User: The target is a secreted protein from Saccharothrix, or possibly one domain of it, and the binder is a nanobody.

Target: MPPVDAECYVCSSASGERLHLWLKALPGGGVWAWLAESALPAVEFTREESDRLLTLWADLRRMLHAGESSDQLRCVVVTEVDSRQRTVLVYGLQEGFITYWRVGEPRDPVLLDLNAMDELIEAWTDVRT

Starting nanobody: QVQLVESGGGLVQAGDSLRLSCAASGRTSEDRLDAWFRQAPGKEREFVAAILWDAGEPYYADSVRGRFTISKDNAKNTVNLRMNSLKSEDTAIYYCAAQDLTFIININDPRDYDYWGQGTQVTVSS

Computed backbone of the complex, before any changes:
């Protein structure tokens, strides 16, 4: 069950599955994030990490808007809640889509077009405010 | 300081296998990404494979996926590259590289790697 004070951002996987990314503000301006369809635990971001993530997303969005693609993989090293273990979100840029997935899960990435990326940035920013 | 030393290069024939090793010395964090890059004459250094040291999670360039296997040996503090079904296109100097994990990293970009070996030559004859 998602936390009572979390907000949901709805998105899609590459295979077309409906996904629910739950976001919650943390003290000090951090963000707690949980993908409900994942078997893996929630992750959290400090304020500084959240700021850097938004910068990465803005860069990816700019490239997506320009119709670019890239073989380079951008990786975000995140911390699992409770266990404090490190894991990785891998971001790719294909023509028309940003993709990301969490290492350790079957590859059916979250698929973000320009509109979905804008909505994610807005949802993330709103949670932090 | 971290020092990386490659070994295992040589002259082989197409279809052969070869194993490269990268020994790390100095104080290194287990929170690191180790990688192999290669550079053919007249070409830019290109990504081959990487491994997250702690998790053991591998990543491969499309050109080598299914033929090459990256692995680690915690006891020897080494990273190994098993190269099967070698082709003439695989001829290059192979470099071991490492970077400490930060919040955002680029696996494929040699500019993000702070530590480099001196390289080992692999030559695949037809």
């Amino acid at each position: 069950m998602p936390p009572v004070d979390a907000e949901c951002y709805v998105c899609s996987s590459a295979s077309g599955e409906r996904l629910h990314l739950w976001l919650k503000a943390l003290p000090g301006g951090g963000v707690w994030a949980w993908l409900a369809e994942s078997a893996l635990p929630a992750v959290e971001f400090t304020r500084e990490e959240s700021d850097r993530l938004l910068t990465l997303w803005a860069d990816l969005r700019r490239m997506l808007h320009a119709g670019e693609s890239s073989d380079q993989l951008r990786c975000v090293v995140v911390t699992e809640v409770d266990s404090r273990q490190r894991t990785v979100l891998v971001y790719g840029l294909q023509e028309g889509f940003i993709t990301y997935w969490r290492v350790g899960e079957p590859r059916d990435p979250v698929l973000l077009d320009l509109n979905a990326m804008d909505e994610l940035i807005e949802a993330w920013t709103d949670v932090r405010t | 300081q971290v020092q990386l030393v490659e070994s295992g290069g040589g002259l082989v024939q197409a279809g052969d296998s070869l194993r490269l090793s990268c020994a790390a010395s100095g104080r290194t964090s287990e929170d690191r990404l180790d990688a192999w890059f290669r550079q053919a004459p007249g070409k830019e250094r290109e990504f081959v494979a990487a491994i997250l040291w702690d998790a053991g999670e591998p990543y491969y360039a499309d050109s080598v996926r299914g033929r090459f296997t990256i692995s680690k040996d915690n006891a020897k503090n080494t990273v190994n590259l098993r190269m099967n079904s070698l082709k003439s296109e695989d001829t290059a100097i192979y470099y071991c590289a490492a970077q400490d994990l930060t919040f955002i990293i680029n696996i494929n970009d040699p500019r993000d790697y702070d530590y480099w070996g001196q390289g080992t030559q692999v030559t695949v004859s037809s």

What is the site like?

Advisor: The target offers a strand around Cys75, a neighbouring helix carrying Arg52, and a hydrophobic patch around Val88. The nanobody's CDR3 loop runs along that strand, making backbone hydrogen bonds, while CDR2 touches the patch and CDR1 reaches target Arg86. Numbering is sequential along each chain, not an antibody scheme. All structures and binding changes here are computational predictions rather than observations.

User: Trial 1 mutates the nanobody with Glu57Thr, Phe103Leu and Ile105Glu. What happens?

Advisor: Predicted affinity is far lower, so the starting design remains the baseline, the best so far on which each trial builds. Originally, Glu57 touches target Val103, Phe103 nestles between helix and strand, and Ile105 covers target Cys75 and Val77. The variant cannot be placed reliably. Lost hydrophobic packing is plausible, but no single mutation can be blamed.

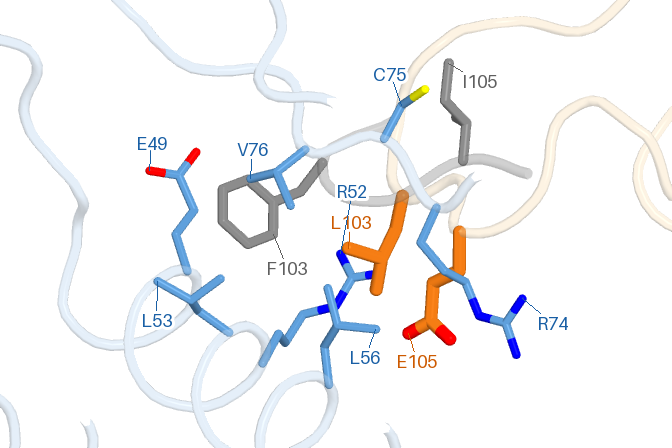
Phe103Leu and Ile105Glu laid onto the earlier pose near target Arg52, Leu53 and Cys75, with old side chains gray, new ones orange and target residues blue. Only one of the repeated predictions is pictured each time, with dashes for its possible hydrogen bonds; the text counts only contacts that most of the models share.

User: Trial 2 is Leu52Phe, in CDR2. How does it fare?

Advisor: It is predicted to improve binding and becomes the baseline. Leucine touches target Val88, whereas phenylalanine also reaches Val103, suggesting that the ring covers the patch better. Binder Asn106 also gains a hydrogen bond and packing with target Gln72.

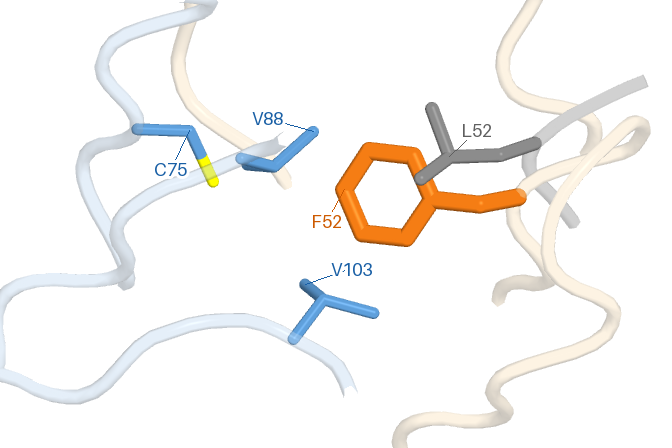
Leu52Phe with target Cys75, Val88 and Val103.

User: And Ile104Gly, in CDR3, for trial 3?

Advisor: It scores far below the baseline and is dropped. Isoleucine rests against target Arg52 and Leu56; glycine instead makes a backbone hydrogen bond with Cys75. Binder Phe52 gains target Cys75 and Val90, and Glu57 bonds to target Trp101, but Phe103 loses its backbone bond to target Val77. The losses apparently outweigh the gains here.

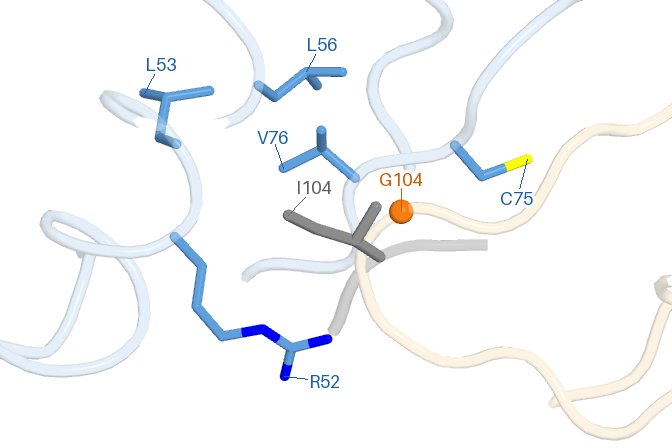
Ile104Gly with target Arg52, Leu56 and Cys75.

User: What about trial 4, combining Ile104Gly, Asn106Val and Asn108Gln?

Advisor: The predicted effect is positive, and all three join the baseline. The contact changes of trial 3 recur, and Phe103 also leaves target Phe45. Val106 still touches target Gln72, without asparagine's hydrogen bond. Gln108 keeps the bonds to the backbone of target Asp71 and Leu73 and adds packing against Leu73. Together, these two mutations more than offset glycine's cost, perhaps by seating the loop better, but their shares cannot be separated.

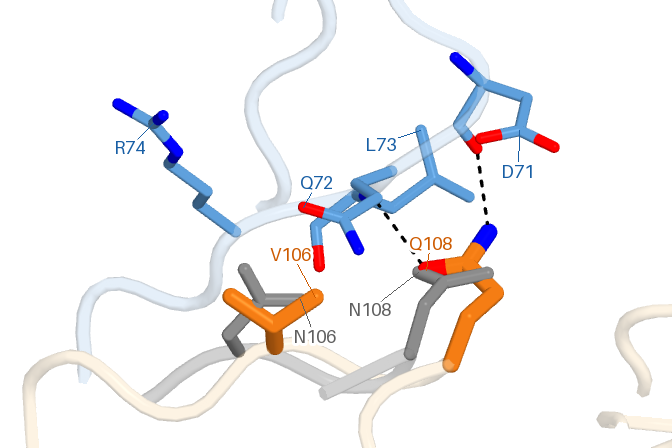
Asn108Gln and Asn106Val with target Asp71, Gln72 and Leu73.

User: What does Val106Leu do in trial 5?

Advisor: It is predicted to destabilize the complex strongly, so valine stays. Leucine keeps contact with target Gln72 and adds Arg74, which does not explain the drop. Valine, branched close to the backbone, may better support a strand-like shape.

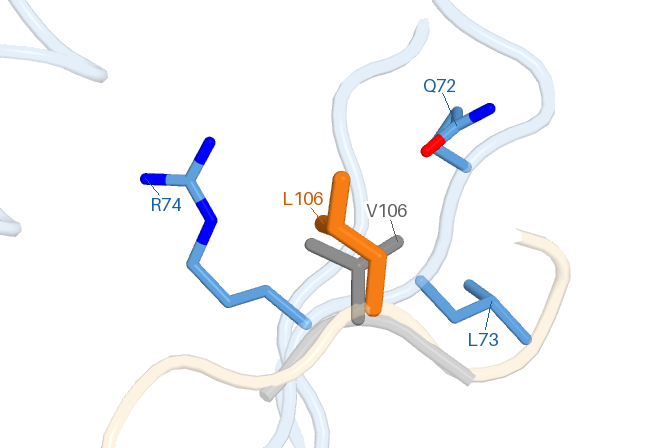
Val106Leu with target Gln72, Leu73 and Arg74.

User: Trial 6 is Glu30Asp, in CDR1. What is the result?

Advisor: Predicted affinity is about the same, and the baseline keeps Glu30. Neither acidic side chain makes a lasting contact with the target.

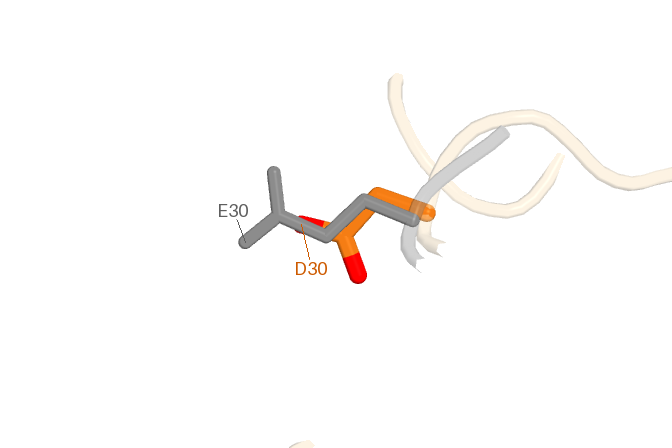
Glu30Asp, with no target residue close enough to draw.

User: How about trial 7, with Tyr59Phe, Leu101Glu and Phe103Tyr?

Advisor: The set is predicted to impair binding greatly and is discarded. Phe59 lacks the hydroxyl for bonding to target Trp101. Glu101 loses leucine's contacts with target Val77 and Arg86, and Tyr103 leaves target Leu53, Val76 and Val77. The pose shifts and CDR2 loses further contacts, so the cause may be shared.

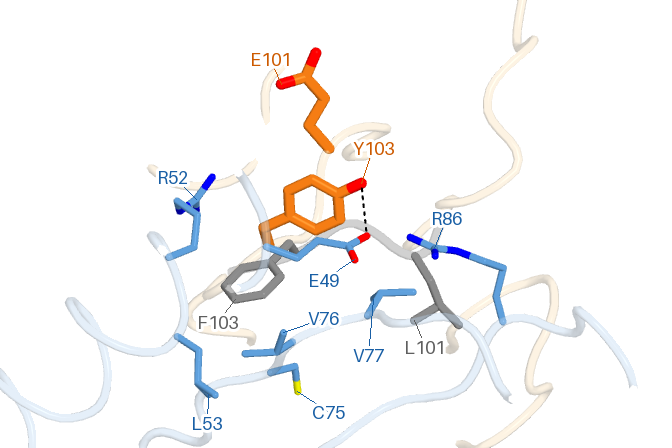
Phe103Tyr and Leu101Glu with target Arg52, Val77 and Arg86.

User: Trial 8 takes Ile105Glu alone. What follows?

Advisor: Predicted affinity is lower, and isoleucine is retained. The backbone hydrogen bond with target Cys75 survives, but the packing against it disappears. A charged side chain probably covers this nonpolar spot poorly.

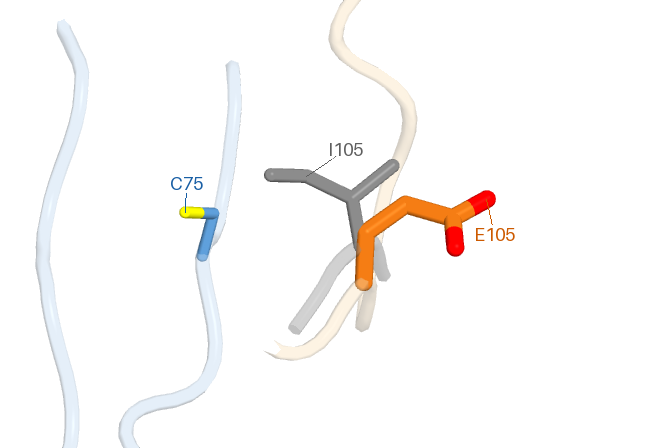
Ile105Glu with target Cys75.

User: And Asp31Asn, Tyr59Arg and Phe103Tyr in trial 9?

Advisor: They score far below the baseline, which stands. Asn31 stays against target Arg86 and adds a bond to its backbone. Arg59 still touches target Leu73 and Trp101, but loses Arg107 and the hydrogen bond to Trp101. Tyr103 only grazes target Arg52 and Val77. That loosened ring is a suspect, though this trial does not isolate it.

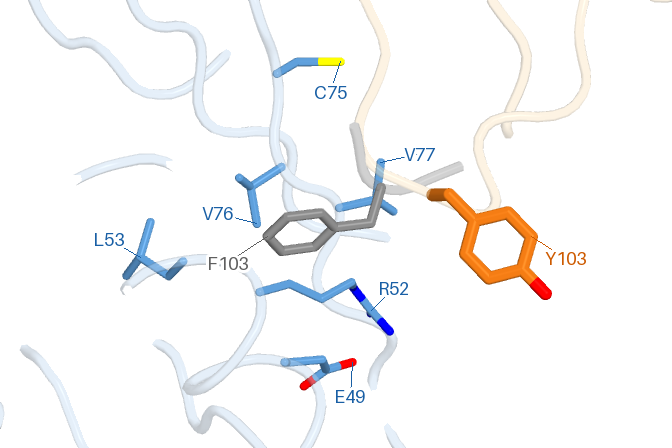
Phe103Tyr with target Arg52, Leu53, Val76 and Val77.

User: Trial 10 brings Phe52Tyr, Gln99Val and Ile107Val. How do they compare?

Advisor: The predicted effect is strongly negative, so none is kept. Tyr52 loses target Cys75 and Val90. The shorter Val107 holds target Leu73 but loses Cys75, as does binder Ile105. Position 99 has no steady contact either way. Thinner packing and two lost CDR2 hydrogen bonds could both contribute.

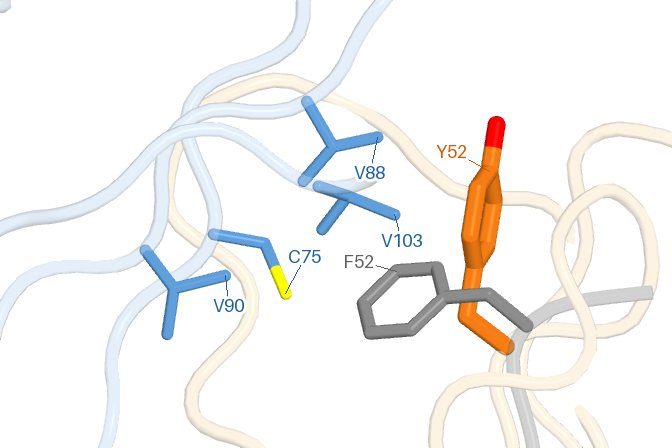
Phe52Tyr with target Cys75, Val88, Val90 and Val103.

User: What comes of Leu101Ile, Phe103Leu and Gln108Asn in trial 11?

Advisor: Predicted affinity is much lower, leaving the baseline unchanged. The original residues engage target Val77 and Arg86, the helix, and the loop around Leu73, respectively. The mutations look conservative, yet no dependable pose emerges, so contacts cannot show which matters.

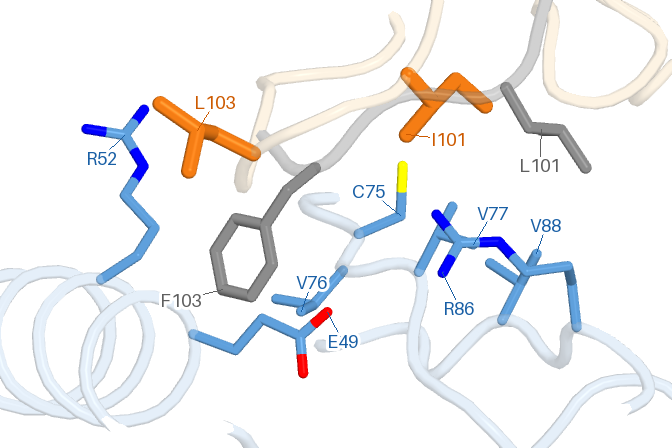
Phe103Leu and Leu101Ile with target Arg52, Val77 and Arg86.

User: And trial 12, Val106Pro?

Advisor: It is predicted to impair binding severely and is rejected. Valine lies against target Gln72, while the proline variant's placement is uncertain. Proline restricts the backbone and may distort the stretch that pairs with target Leu73 and Cys75.

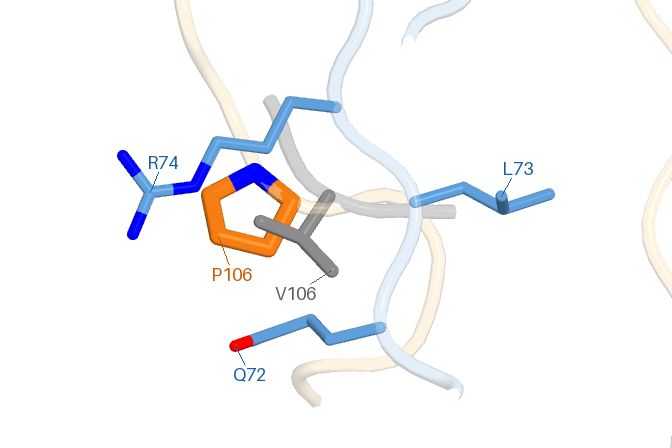
Val106Pro with target Gln72, Leu73 and Arg74.

User: Trial 13 combines Phe52Leu, Phe103Thr and Val106Arg. What is predicted?

Advisor: The variant scores far below the baseline and is set aside. Leu52 retains only target Val103. Thr103 bonds to the backbone of target Val77 but loses Leu53, and Arg106 trades target Gln72 for the like-charged Arg74. Removing two aromatic rings may be costly, though the effects are entangled.

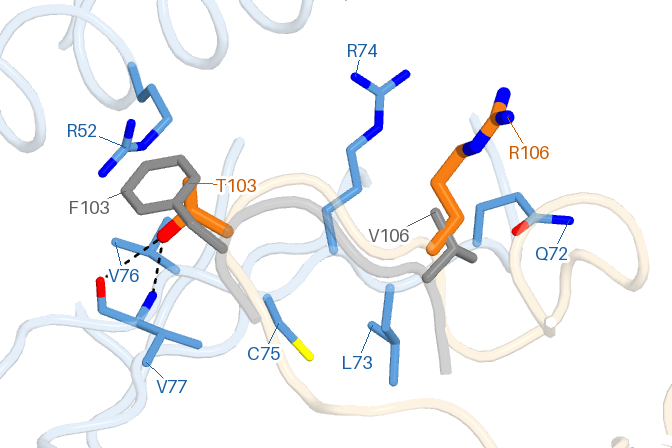
Phe103Thr and Val106Arg with target Arg52, Gln72, Arg74 and Val77.

User: How does Val106Glu do in trial 14?

Advisor: It is predicted to destabilize the complex greatly, so valine remains. Glutamate leaves target Gln72 to form a salt bridge with Arg74, while binder Gln108 loses its hydrogen bond and packing with target Leu73. The charge pair seems not to repay the disturbance to the loop.

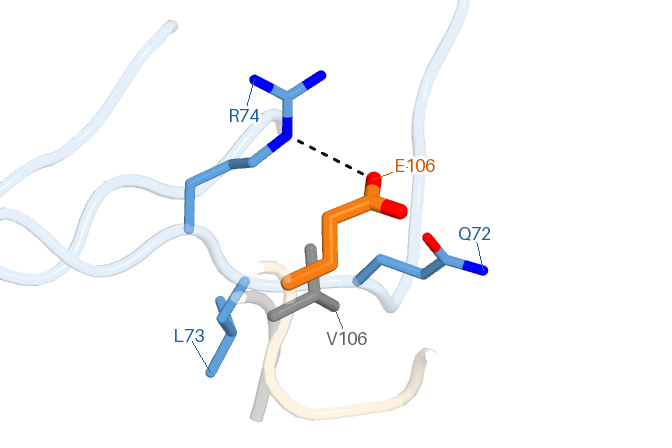
Val106Glu with target Gln72, Leu73 and Arg74.

User: What about Leu101Pro, in CDR3, for trial 15?

Advisor: Predicted affinity is higher, and Pro101 enters the baseline. It keeps the backbone hydrogen bond to target Arg86 but loses leucine's contact with Val77, and binder Phe52 loses target Cys75 and Val90. These losses do not explain the gain. Proline might stiffen the loop in a suitable shape.

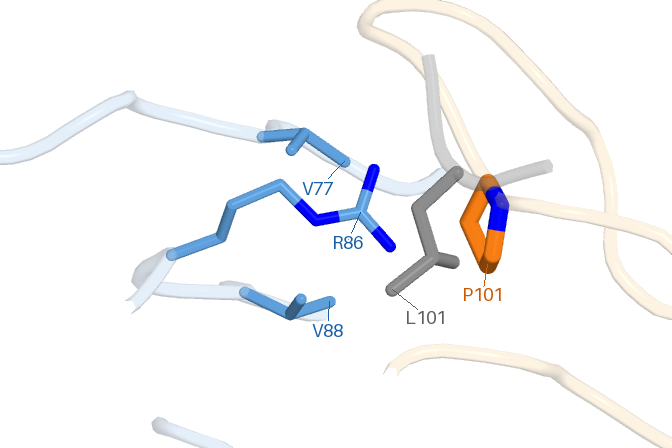
Leu101Pro with target Val77, Arg86 and Val88.

User: Trial 16 is Phe103Tyr by itself. What does it show?

Advisor: The predicted effect is large and negative, so phenylalanine stays. Phe103 contacts target Glu49, Arg52, Leu53 and Val76, with a backbone hydrogen bond to Arg52. Tyrosine keeps only the packing against Arg52. Its hydroxyl is probably too bulky or polar for this partly hydrophobic niche.

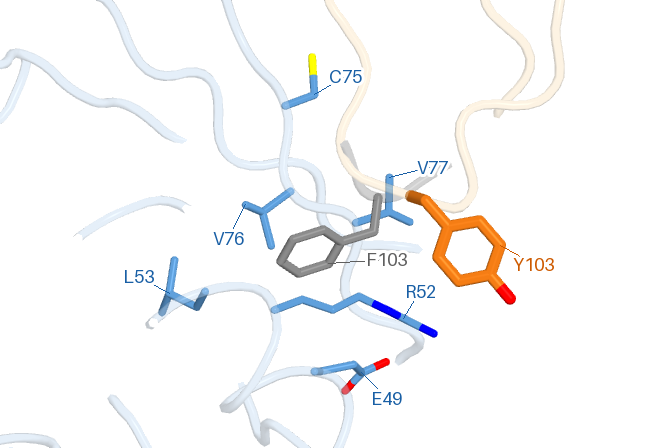
Phe103Tyr with target Glu49, Arg52, Leu53 and Val76.

User: And Asp31Tyr, in CDR1, for trial 17?

Advisor: It scores about level with the baseline and is not adopted. Tyrosine gives up the salt bridge and backbone bond with target Arg86, but still leans on it and bonds to the backbone of target Arg84, which may compensate.

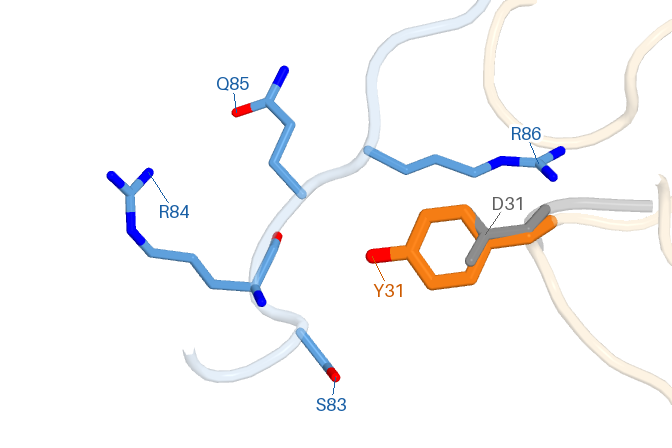
Asp31Tyr with target Arg84 and Arg86.

User: What does Asp31Glu change in trial 18?

Advisor: Predicted binding is essentially unchanged, and Asp31 stays. The longer acid preserves the salt bridge and packing with target Arg86, though not the backbone hydrogen bond.

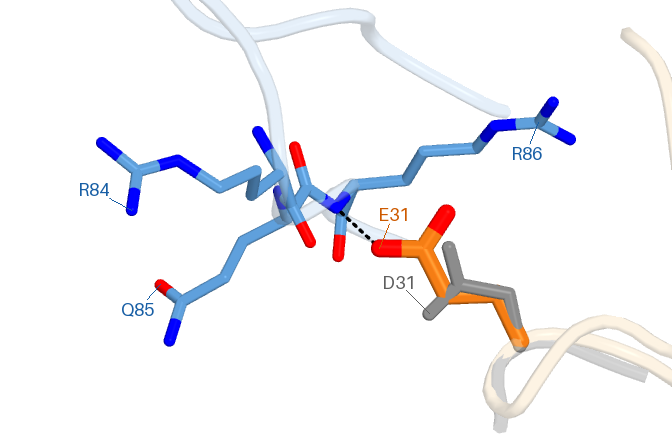
Asp31Glu with target Arg84, Gln85 and Arg86.

User: Which design is best overall?

Advisor: The one from trial 15, carrying Leu52Phe, Leu101Pro, Ile104Gly, Asn106Val and Asn108Gln. It scores far above the start, and its interface is predicted with confidence.

Final nanobody: QVQLVESGGGLVQAGDSLRLSCAASGRTSEDRLDAWFRQAPGKEREFVAAIFWDAGEPYYADSVRGRFTISKDNAKNTVNLRMNSLKSEDTAIYYCAAQDPTFGIVIQDPRDYDYWGQGTQVTVSS

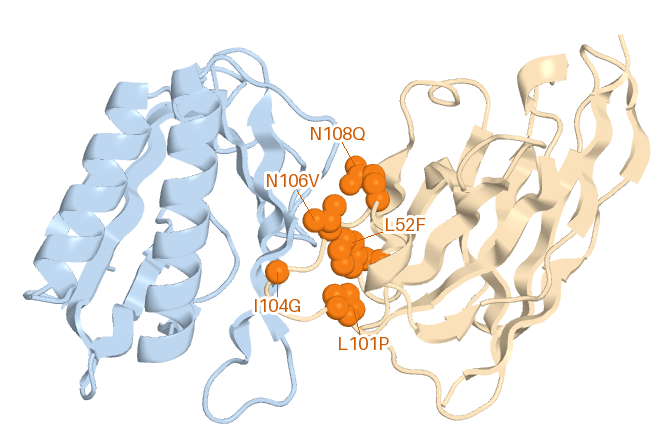
The whole final complex, with the target pale blue, the binder pale orange and side chains that differ from the start as orange spheres.

User: What does this target want from a binder?

Advisor: The predictions favor a CDR3 whose backbone pairs with target Leu73 and Cys75, with hydrophobic Ile105 and Ile107 covering that stretch and Phe103 lodged between helix and strand. They prefer proline at binder position 101 and compact valine at 106, with Gln108 bonding to the target's backbone. Gly104 is favored only alongside Val106 and Gln108.

In CDR2, they favor Phe52 against target Val88 and Val103. Binder Glu57 and Tyr59 hydrogen-bond to target Trp101, though neither is tested alone. CDR1 positions 30 and 31 tolerate the mutations tried.

The predictions argue against tyrosine at binder position 103, glutamate at 105, and leucine, proline or glutamate at 106, even when the mutation offers a new contact or salt bridge.